A phenylalanine sits among alanines, an isoleucine and a leucine on a helical face of our target, the HPt domain-containing protein from a Nitrospinaceae bacterium. What does such a surface ask of a nanobody?

The target sequence: MDLQDGKCNRQRIVVNIDPDLEELIPGYLGNRLKDIQNAQALLSTGDFESIQRMGHTMKGSGGGYGFDFISAIGLALEEDAKEKNVKNIQASLNSLCDFLERVQVVYK

The starting nanobody: QVQLVESGGGLVQAGGSLRLSCAASGFTSSLRFVAWYRQAPGKEREWVAAIATKSGETKYADSVKGRFTISRDNAKNTVYLQMNSLKPEDTAVYYCYVIHGSIYWGQGTQVTVSA

Modelled complex:
């Protein structure tokens, strides 16, 4: 875990979003955090089909909310789940978590 | 030992083209997911493009759609970013980003587009 103080900046990832979507974005991103938690539970029970569906939904929705990277992760997650590759699923979930921690949304 | 080596950066005039490579070694199987990020001086890092290398399906940031093409050569464990119609605002360090059991970042390759 990297600790940050006033002299250390975490590398940010900027995403420009249409201001008309502003009220929807916190909920959308919050749901991605829930997806990470749910996927961990699904992994613990071996429910790869539900993880695959989650990836598919994420792939389809990200672009519409202005998050093309989330769509790309959804694609990776869908493919990893189809192959039942636990290690890659976890890596994809970690990538999503890292993005959510780093994203700087700019409405313009 | 896992290693990502970006190459293909350089100086080019606006309107020109470059092809970046991300060559992966030390992986036990073909790469599954590769993305390119870029970071301009004084700016935050931003995602550019990604490919799911098994299916070949691609995604692009709006700022590069129609100009950049990501592709793969699974036999060489290499992903390419073909950058056409380059603009000065494309000037940045470009990083390879790989998800394959873990997350890996390359060291970056500089692209400079002069007016």
């Amino acid at each position: 875990m990297d600790l940050q103080d006033g002299k250390c900046n975490r590398q940010r990832i900027v995403v420009n979003i249409d201001p008309d979507l502003e009220e929807l974005i916190p909920g959308y991103l919050g749901n991605r955090l829930k997806d990470i938690q749910n996927a961990q539970a699904l992994l613990s029970t071996g429910d790869f089909e539900s993880i695959q569906r989650m990836g598919h939904t994420m792939k389809g929705s990200g672009g519409g909310y202005g998050f093309d990277f989330i769509s790309a992760i959804g694609l990776a997650l869908e493919e990893d789940a189809k192959e039942k590759n636990v290690k890659n699923i976890q890596a994809s979930l970690n990538s999503l978590c890292d993005f959510l921690e780093r994203v700087q949304v700019v409405y313009k | 030992q896992v290693q990502l080596v970006e190459s293909g950066g350089g100086l080019v005039q606006a309107g020109g083209s470059l092809r970046l490579s991300c060559a992966a070694s030390g992986f036990t199987s073909s790469l599954r997911f590769v993305a390119w990020y870029r970071q301009a001086p004084g700016k935050e890092r931003e995602w550019v493009a990604a490919i799911a290398t098994k299916s070949g399906e691609t995604k692009y940031a709006d700022s590069v759609k129609g100009r950049f093409t990501i592709s793969r050569d699974n036999a060489k464990n290499t992903v390419y970013l073909q950058m056409n119609s380059l603009k000065p605002e494309d000037t940045a360090v470009y990083y390879c980003y790989v998800i394959h059991g873990s997350i890996y970042w390359g060291q970056g390759t500089q692209v400079t587009v002069s007016a």

Every structure and outcome here is computed, and none has been tested at the bench. Each variant is compared with the parent, the best design so far. Mutations are always in the binder, whose binding loops are CDR1, CDR2 and CDR3. Numbering runs sequentially along each chain, without an antibody scheme.

The starting design has no reliable placement on the target, so Ser102 in CDR3 has no contacts to read. What does Ser102Tyr do?

Prediction: It is expected to help, and the variant becomes the parent. The nanobody now settles on the target, though Tyr102 only grazes target Ala91, which hardly explains the gain.

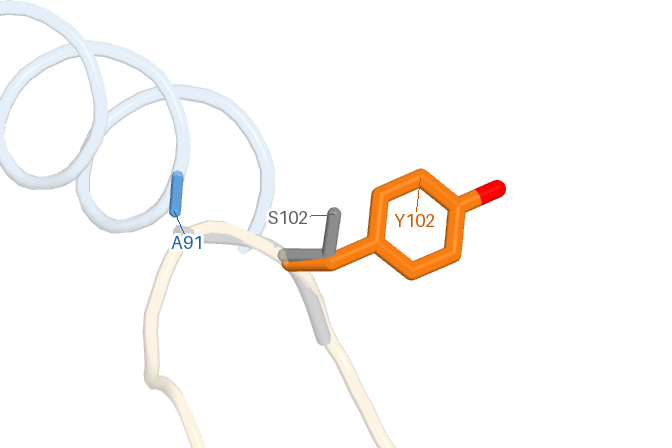
Ser102Tyr beside target Ala91, with the old side chain gray, the new one orange and the target blue. Here and below, any dashes link polar atoms that lie close in one sampled model; some don't hold up in repeat predictions, and the text doesn't count them.

In CDR2, Ala52 rests against target Leu75 and Ser55 hydrogen-bonds to target Glu79. What follows from Ala52Leu + Ser55Asp + Tyr102Gly, which also removes the new tyrosine?

Prediction: Predicted affinity falls sharply, and the parent stays. No dependable pose remains. Leucine may crowd the helix, or aspartate may repel Glu79, but the causes cannot be separated.

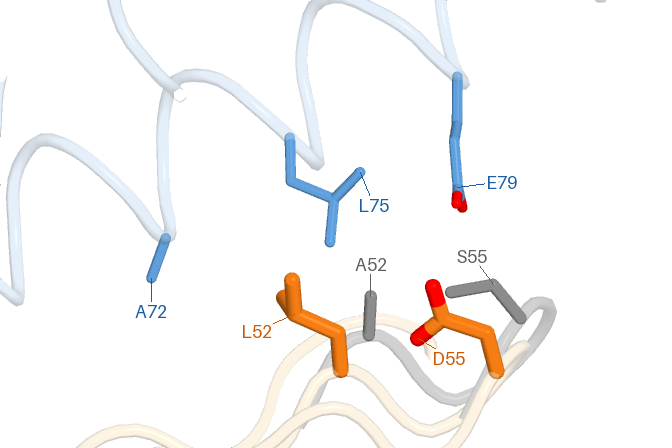
Ala52Leu and Ser55Asp with target Ala72, Leu75 and Glu79.

Ala52 still meets target Leu75, while His100 and Tyr102 brush target Asn88 and Ala91. How does Ala52Pro + His100Asp + Tyr102Ser fare?

Prediction: Predicted affinity rises greatly, and all three mutations carry forward. Pro52 lies against target Ala72, Leu75 and Ala76, Asp100 skims Asn88, and Ser102 has no lasting partner. Binder Thr53 and Arg45 gain packing, while Gln39, Glu44 and Lys54 lose contacts. Proline's compact ring plausibly fits the nonpolar patch and stiffens the loop, though this variant does not isolate it.

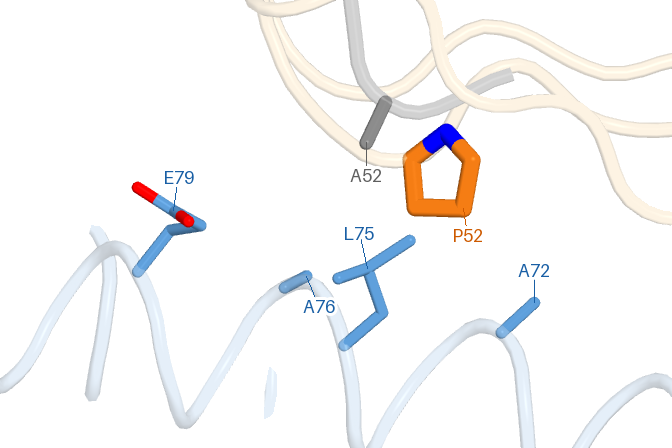
Ala52Pro with target Ala72, Leu75, Ala76 and Glu79.

The binder's Lys59 in CDR2 touches target Ala72, and Gly101 in CDR3 just reaches target Lys87 and Ala91. What about Lys59Tyr + Gly101Gln?

Prediction: The pair is expected to help a great deal, giving a new parent. Tyr59 covers target Ser71, Ala72 and Leu75, whereas Gln101 stays as peripheral as the glycine. A broad ring across the helix seems the likelier contributor.

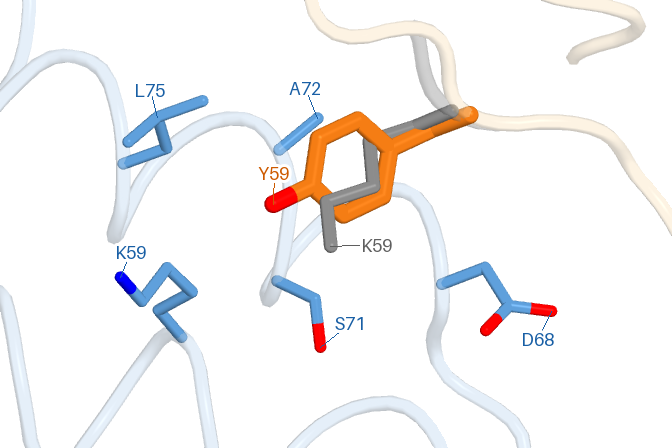
Binder Lys59Tyr with target Lys59, Asp68, Ser71, Ala72 and Leu75.

Pro52 and Tyr59 now share target Ala72 and Leu75. Tyr97 in CDR3 leans on target Phe69 and hydrogen-bonds to target Ser95. Where does Pro52Leu + Tyr59Ile + Tyr97Phe take us?

Prediction: Predicted affinity falls steeply, so we keep the parent. The binder can no longer be placed with confidence. All three replacements are hydrophobic, suggesting that shape or a tyrosine hydroxyl matters beyond greasiness.

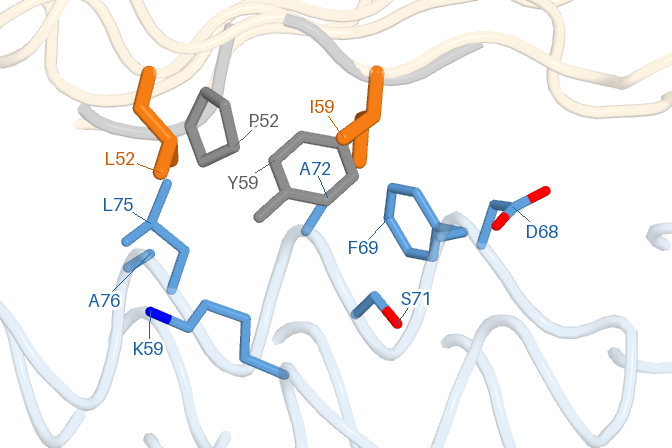
Tyr59Ile and Pro52Leu laid onto the parent's pose, near target Ser71, Ala72, Leu75 and Ala76.

Phe33 in CDR1 nestles among target Phe69, Ala72, Ile73 and Ala76. In CDR2, Ala50 grazes target Ala72, and Thr53 meets target Leu75, Ala76 and Glu79. What would you expect of Phe33Glu + Ala50Pro + Thr53Leu?

Prediction: These mutations are expected to hurt badly and are dropped. No clear pose emerges. Burying a charge among nonpolar residues is usually costly, and proline can distort a strand, but any of the three could be responsible.

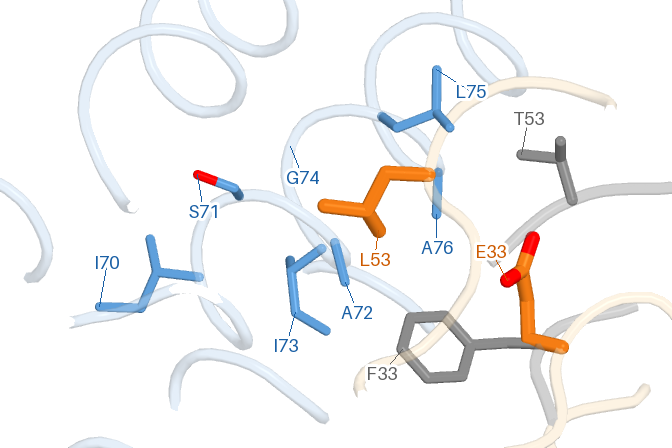
Thr53Leu and Phe33Glu laid onto the parent's pose, near target Ala72, Ile73, Leu75 and Ala76.

Return to Pro52, on target Ala72 and Leu75, and Tyr97, on target Phe69 and Ser95. What comes of Pro52Ala + Tyr97Asn?

Prediction: There is a large fall in predicted affinity, and the parent stands. The placement becomes uncertain. An earlier parent docked with Ala52, which casts suspicion on asparagine, probably too short to do the tyrosine's job.

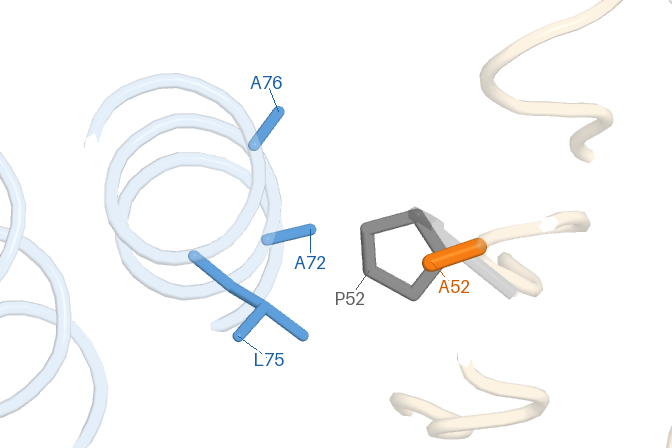
Pro52Ala with target Ala72, Leu75 and Ala76.

Tyr59 spans target Ser71, Ala72 and Leu75, while Tyr97 links target Phe69 and Ser95. What happens with smaller polar side chains, Tyr59Ser + Tyr97Gln?

Prediction: Predicted affinity falls far below the parent's. Ser59 only brushes target Asp68 and Ala72, and Gln97 finds no stable contact. Binder Phe33 loses target Ala72, although Asp62 gains a backbone hydrogen bond to target Asp68. The two rings apparently supply packing that these substitutes cannot.

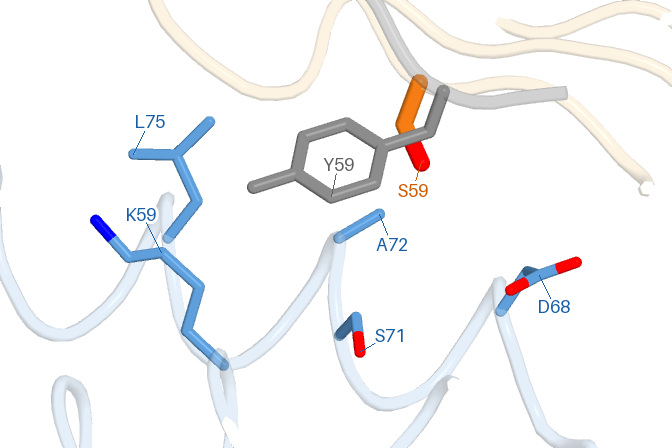
Tyr59Ser with target Asp68, Ser71, Ala72 and Leu75.

Phe33 touches target Phe69, Ala72, Ile73 and Ala76, and Ile99 in CDR3 sits against target Ala91 and Ser95. How does Phe33Leu + Ile99Tyr compare?

Prediction: It is expected to hurt severely, and neither mutation is kept. Leu33 retains only target Phe69. Tyr99 lies along target Asn94 and Ser95, bonding to the Asn94 backbone, but binder Tyr37 and Tyr97 both lose Phe69, and Tyr97 loses its Ser95 bond. Leucine may underfill its space, or the new tyrosine may push its neighbors away.

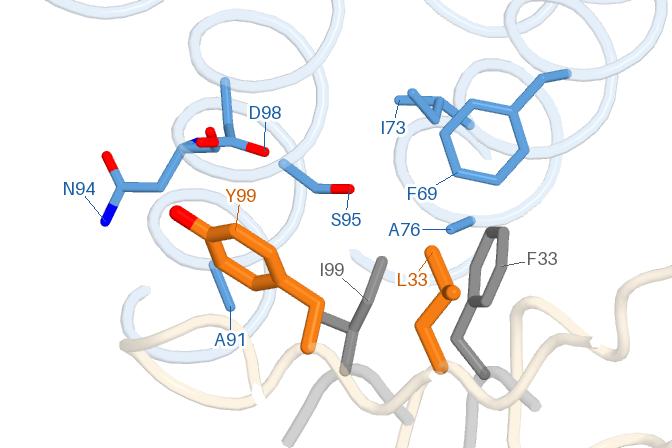
Ile99Tyr and Phe33Leu with target Phe69, Ile73, Ala76, Asn94 and Ser95.

Arg32 in CDR1 forms a salt bridge with target Asp80, touches Asn88 and hydrogen-bonds to Ser92. Tyr59 still covers target Ser71, Ala72 and Leu75. What is the effect of Arg32Lys + Tyr59Arg?

Prediction: Predicted affinity falls heavily, leaving the parent in place. No trustworthy pose is found. Lysine keeps the charge but lacks arginine's branched hydrogen-bonding group, which may matter, as may losing the ring at 59.

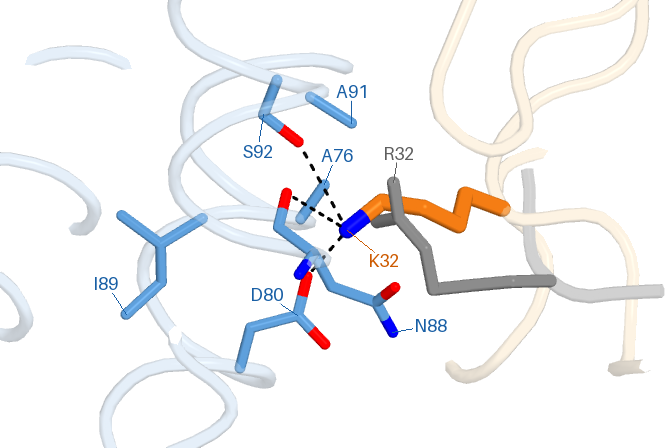
Arg32Lys with target Asp80, Asn88 and Ser92.

Take a single mutation at the proline facing target Ala72 and Leu75. What does Pro52Thr do?

Prediction: On its own it is expected to hurt greatly, so proline stays. The nanobody loses its defined position. This isolates Pro52 as important in this parent, probably through its snug shape or its restraint of the backbone.

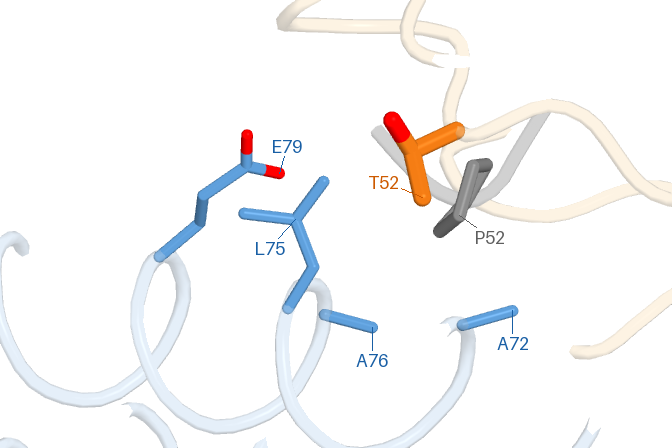
Pro52Thr with target Ala72, Leu75, Ala76 and Glu79.

With Tyr59 against target Ser71, Ala72 and Leu75, and Ile99 against target Ala91 and Ser95, which way does Tyr59Phe + Ile99Ser go?

Prediction: Predicted affinity rises, and this becomes the parent. Phe59 keeps the same partners, so the hydroxyl looks dispensable, and Ser99 hydrogen-bonds to target Ser95. Binder Glu57 gains a salt bridge with target Lys59, while Ile103 loses touch with Ser95. The new polar pairings may explain the gain, but neither mutation can claim it alone.

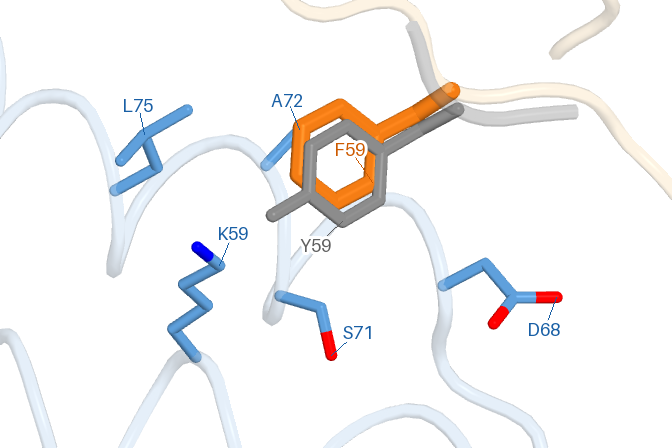
Tyr59Phe with target Lys59, Ser71, Ala72 and Leu75.

Phe59 now lies over target Ser71, Ala72 and Leu75. What if Phe59Lys restores the starting residue?

Prediction: The reversal is expected to hurt and is not adopted. The lysine touches only target Ala72, and binder Glu57 loses its bridge to the target's own Lys59. The ring probably earns its place by covering more helix, and a positive charge here may also disturb that bridge.

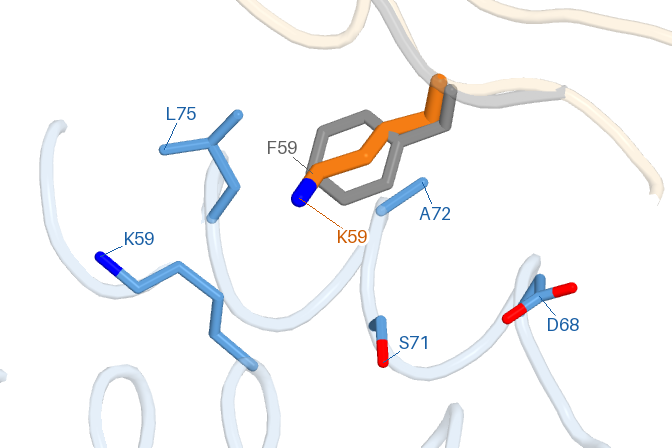
Binder Phe59Lys with target Lys59, Ser71, Ala72 and Leu75.

Phe33 and Phe59 cover the target helix from Phe69 to Ala76, and Gln101 skims target Lys87, Asn88 and Asn94. What do you make of Phe33Leu + Phe59Lys + Gln101Gly?

Prediction: Predicted affinity falls a long way, and the parent is retained. Leu33 keeps only target Phe69, binder Lys59 only target Ala72, and the Glu57 bridge disappears, though the Gly101 backbone bonds to target Asn94. The fall exceeds that of Phe59Lys alone, consistent with leucine underfilling position 33.

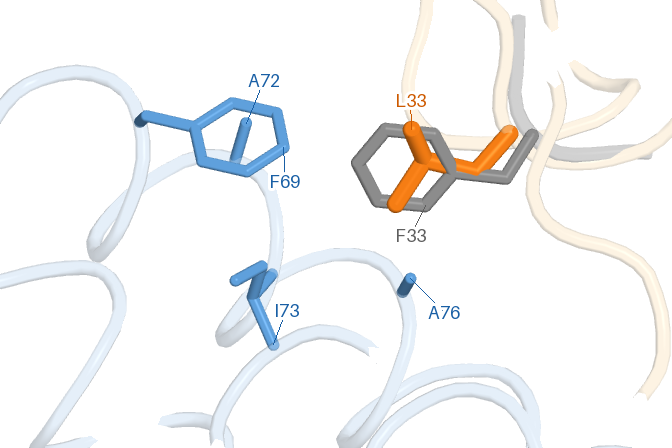
Phe33Leu with target Phe69, Ala72, Ile73 and Ala76.

Ser55 bonds to target Glu79, Phe59 meets target Ser71, Ala72 and Leu75, and Gln101 hovers by target Lys87, Asn88 and Asn94. How about Ser55Asn + Phe59Leu + Gln101Val?

Prediction: The set is expected to hurt and is left behind. Asn55 preserves the Glu79 bond and Val101 remains marginal, but Leu59 misses target Leu75. Binder Thr53 loses its hydrogen bond to Glu79, and Glu57 its salt bridge. Leucine may lack the ring's reach.

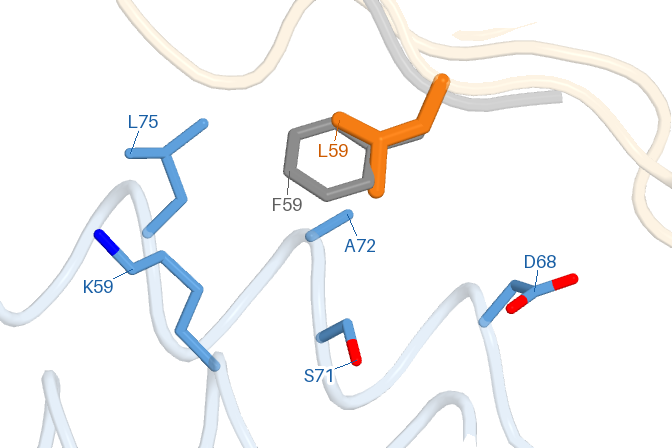
Phe59Leu with target Lys59, Ser71, Ala72 and Leu75.

Pro52 contacts target Ala72 and Leu75, Tyr97 holds target Phe69 and Ser95, and Gln101 sits at the rim. What results from Pro52Asp + Tyr97Ile + Gln101Asn?

Prediction: Predicted affinity falls sharply, and the parent remains. No convincing placement survives. A charge facing the nonpolar patch and the loss of tyrosine's ring and hydroxyl are both plausible causes.

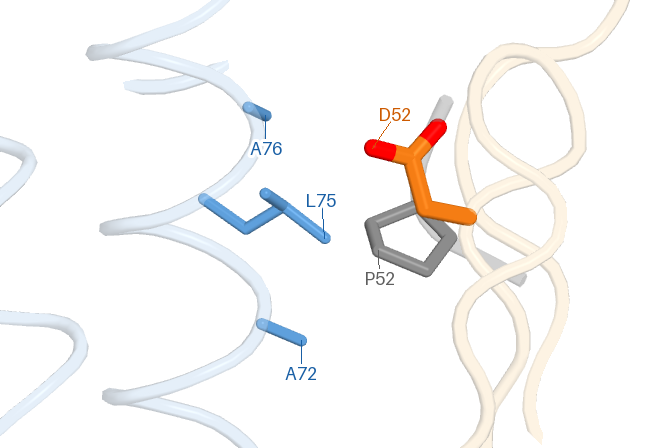
Pro52Asp with target Ala72, Leu75 and Ala76.

The best design overall carries Ala52Pro + Lys59Phe + Ile99Ser + His100Asp + Gly101Gln. Its interface is modelled with confidence, and its predicted affinity is far above that of the start.

Its sequence: QVQLVESGGGLVQAGGSLRLSCAASGFTSSLRFVAWYRQAPGKEREWVAAIPTKSGETFYADSVKGRFTISRDNAKNTVYLQMNSLKPEDTAVYYCYVSDQSIYWGQGTQVTVSA

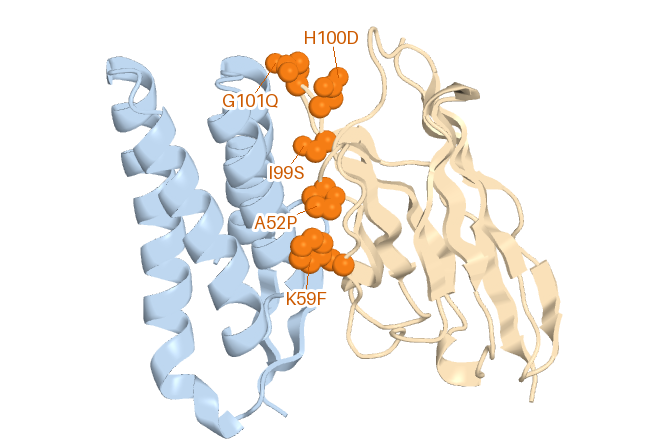
The whole final complex, target pale blue and binder pale orange, with side chains that differ from the start as orange spheres.

So what does this target want? The predictions favor closely fitted rings over its nonpolar helical patch: binder Phe33 against Phe69, Ala72, Ile73 and Ala76, Pro52 against Ala72 and Leu75, and phenylalanine or tyrosine at 59 across Ser71, Ala72 and Leu75. Binder Tyr97, with framework Tyr37 and Trp47, surrounds target Phe69. Of these positions, only 52 and 59 are tested singly, so the others are less certain.

Around that core, the predictions favor matched polar partners: binder Arg32 with target Asp80 and Ser92, Thr53 and Ser55 with target Glu79, Glu57 with target Lys59, and the hydroxyls of Tyr97 and Ser99 with target Ser95. Framework Arg45 adds backbone bonds to target Arg12 and Val14, while binder positions 100 to 102 contribute little direct contact. The predictions argue against replacing Pro52, giving up the rings at 33, 59 or 97, or putting charges on the nonpolar patch.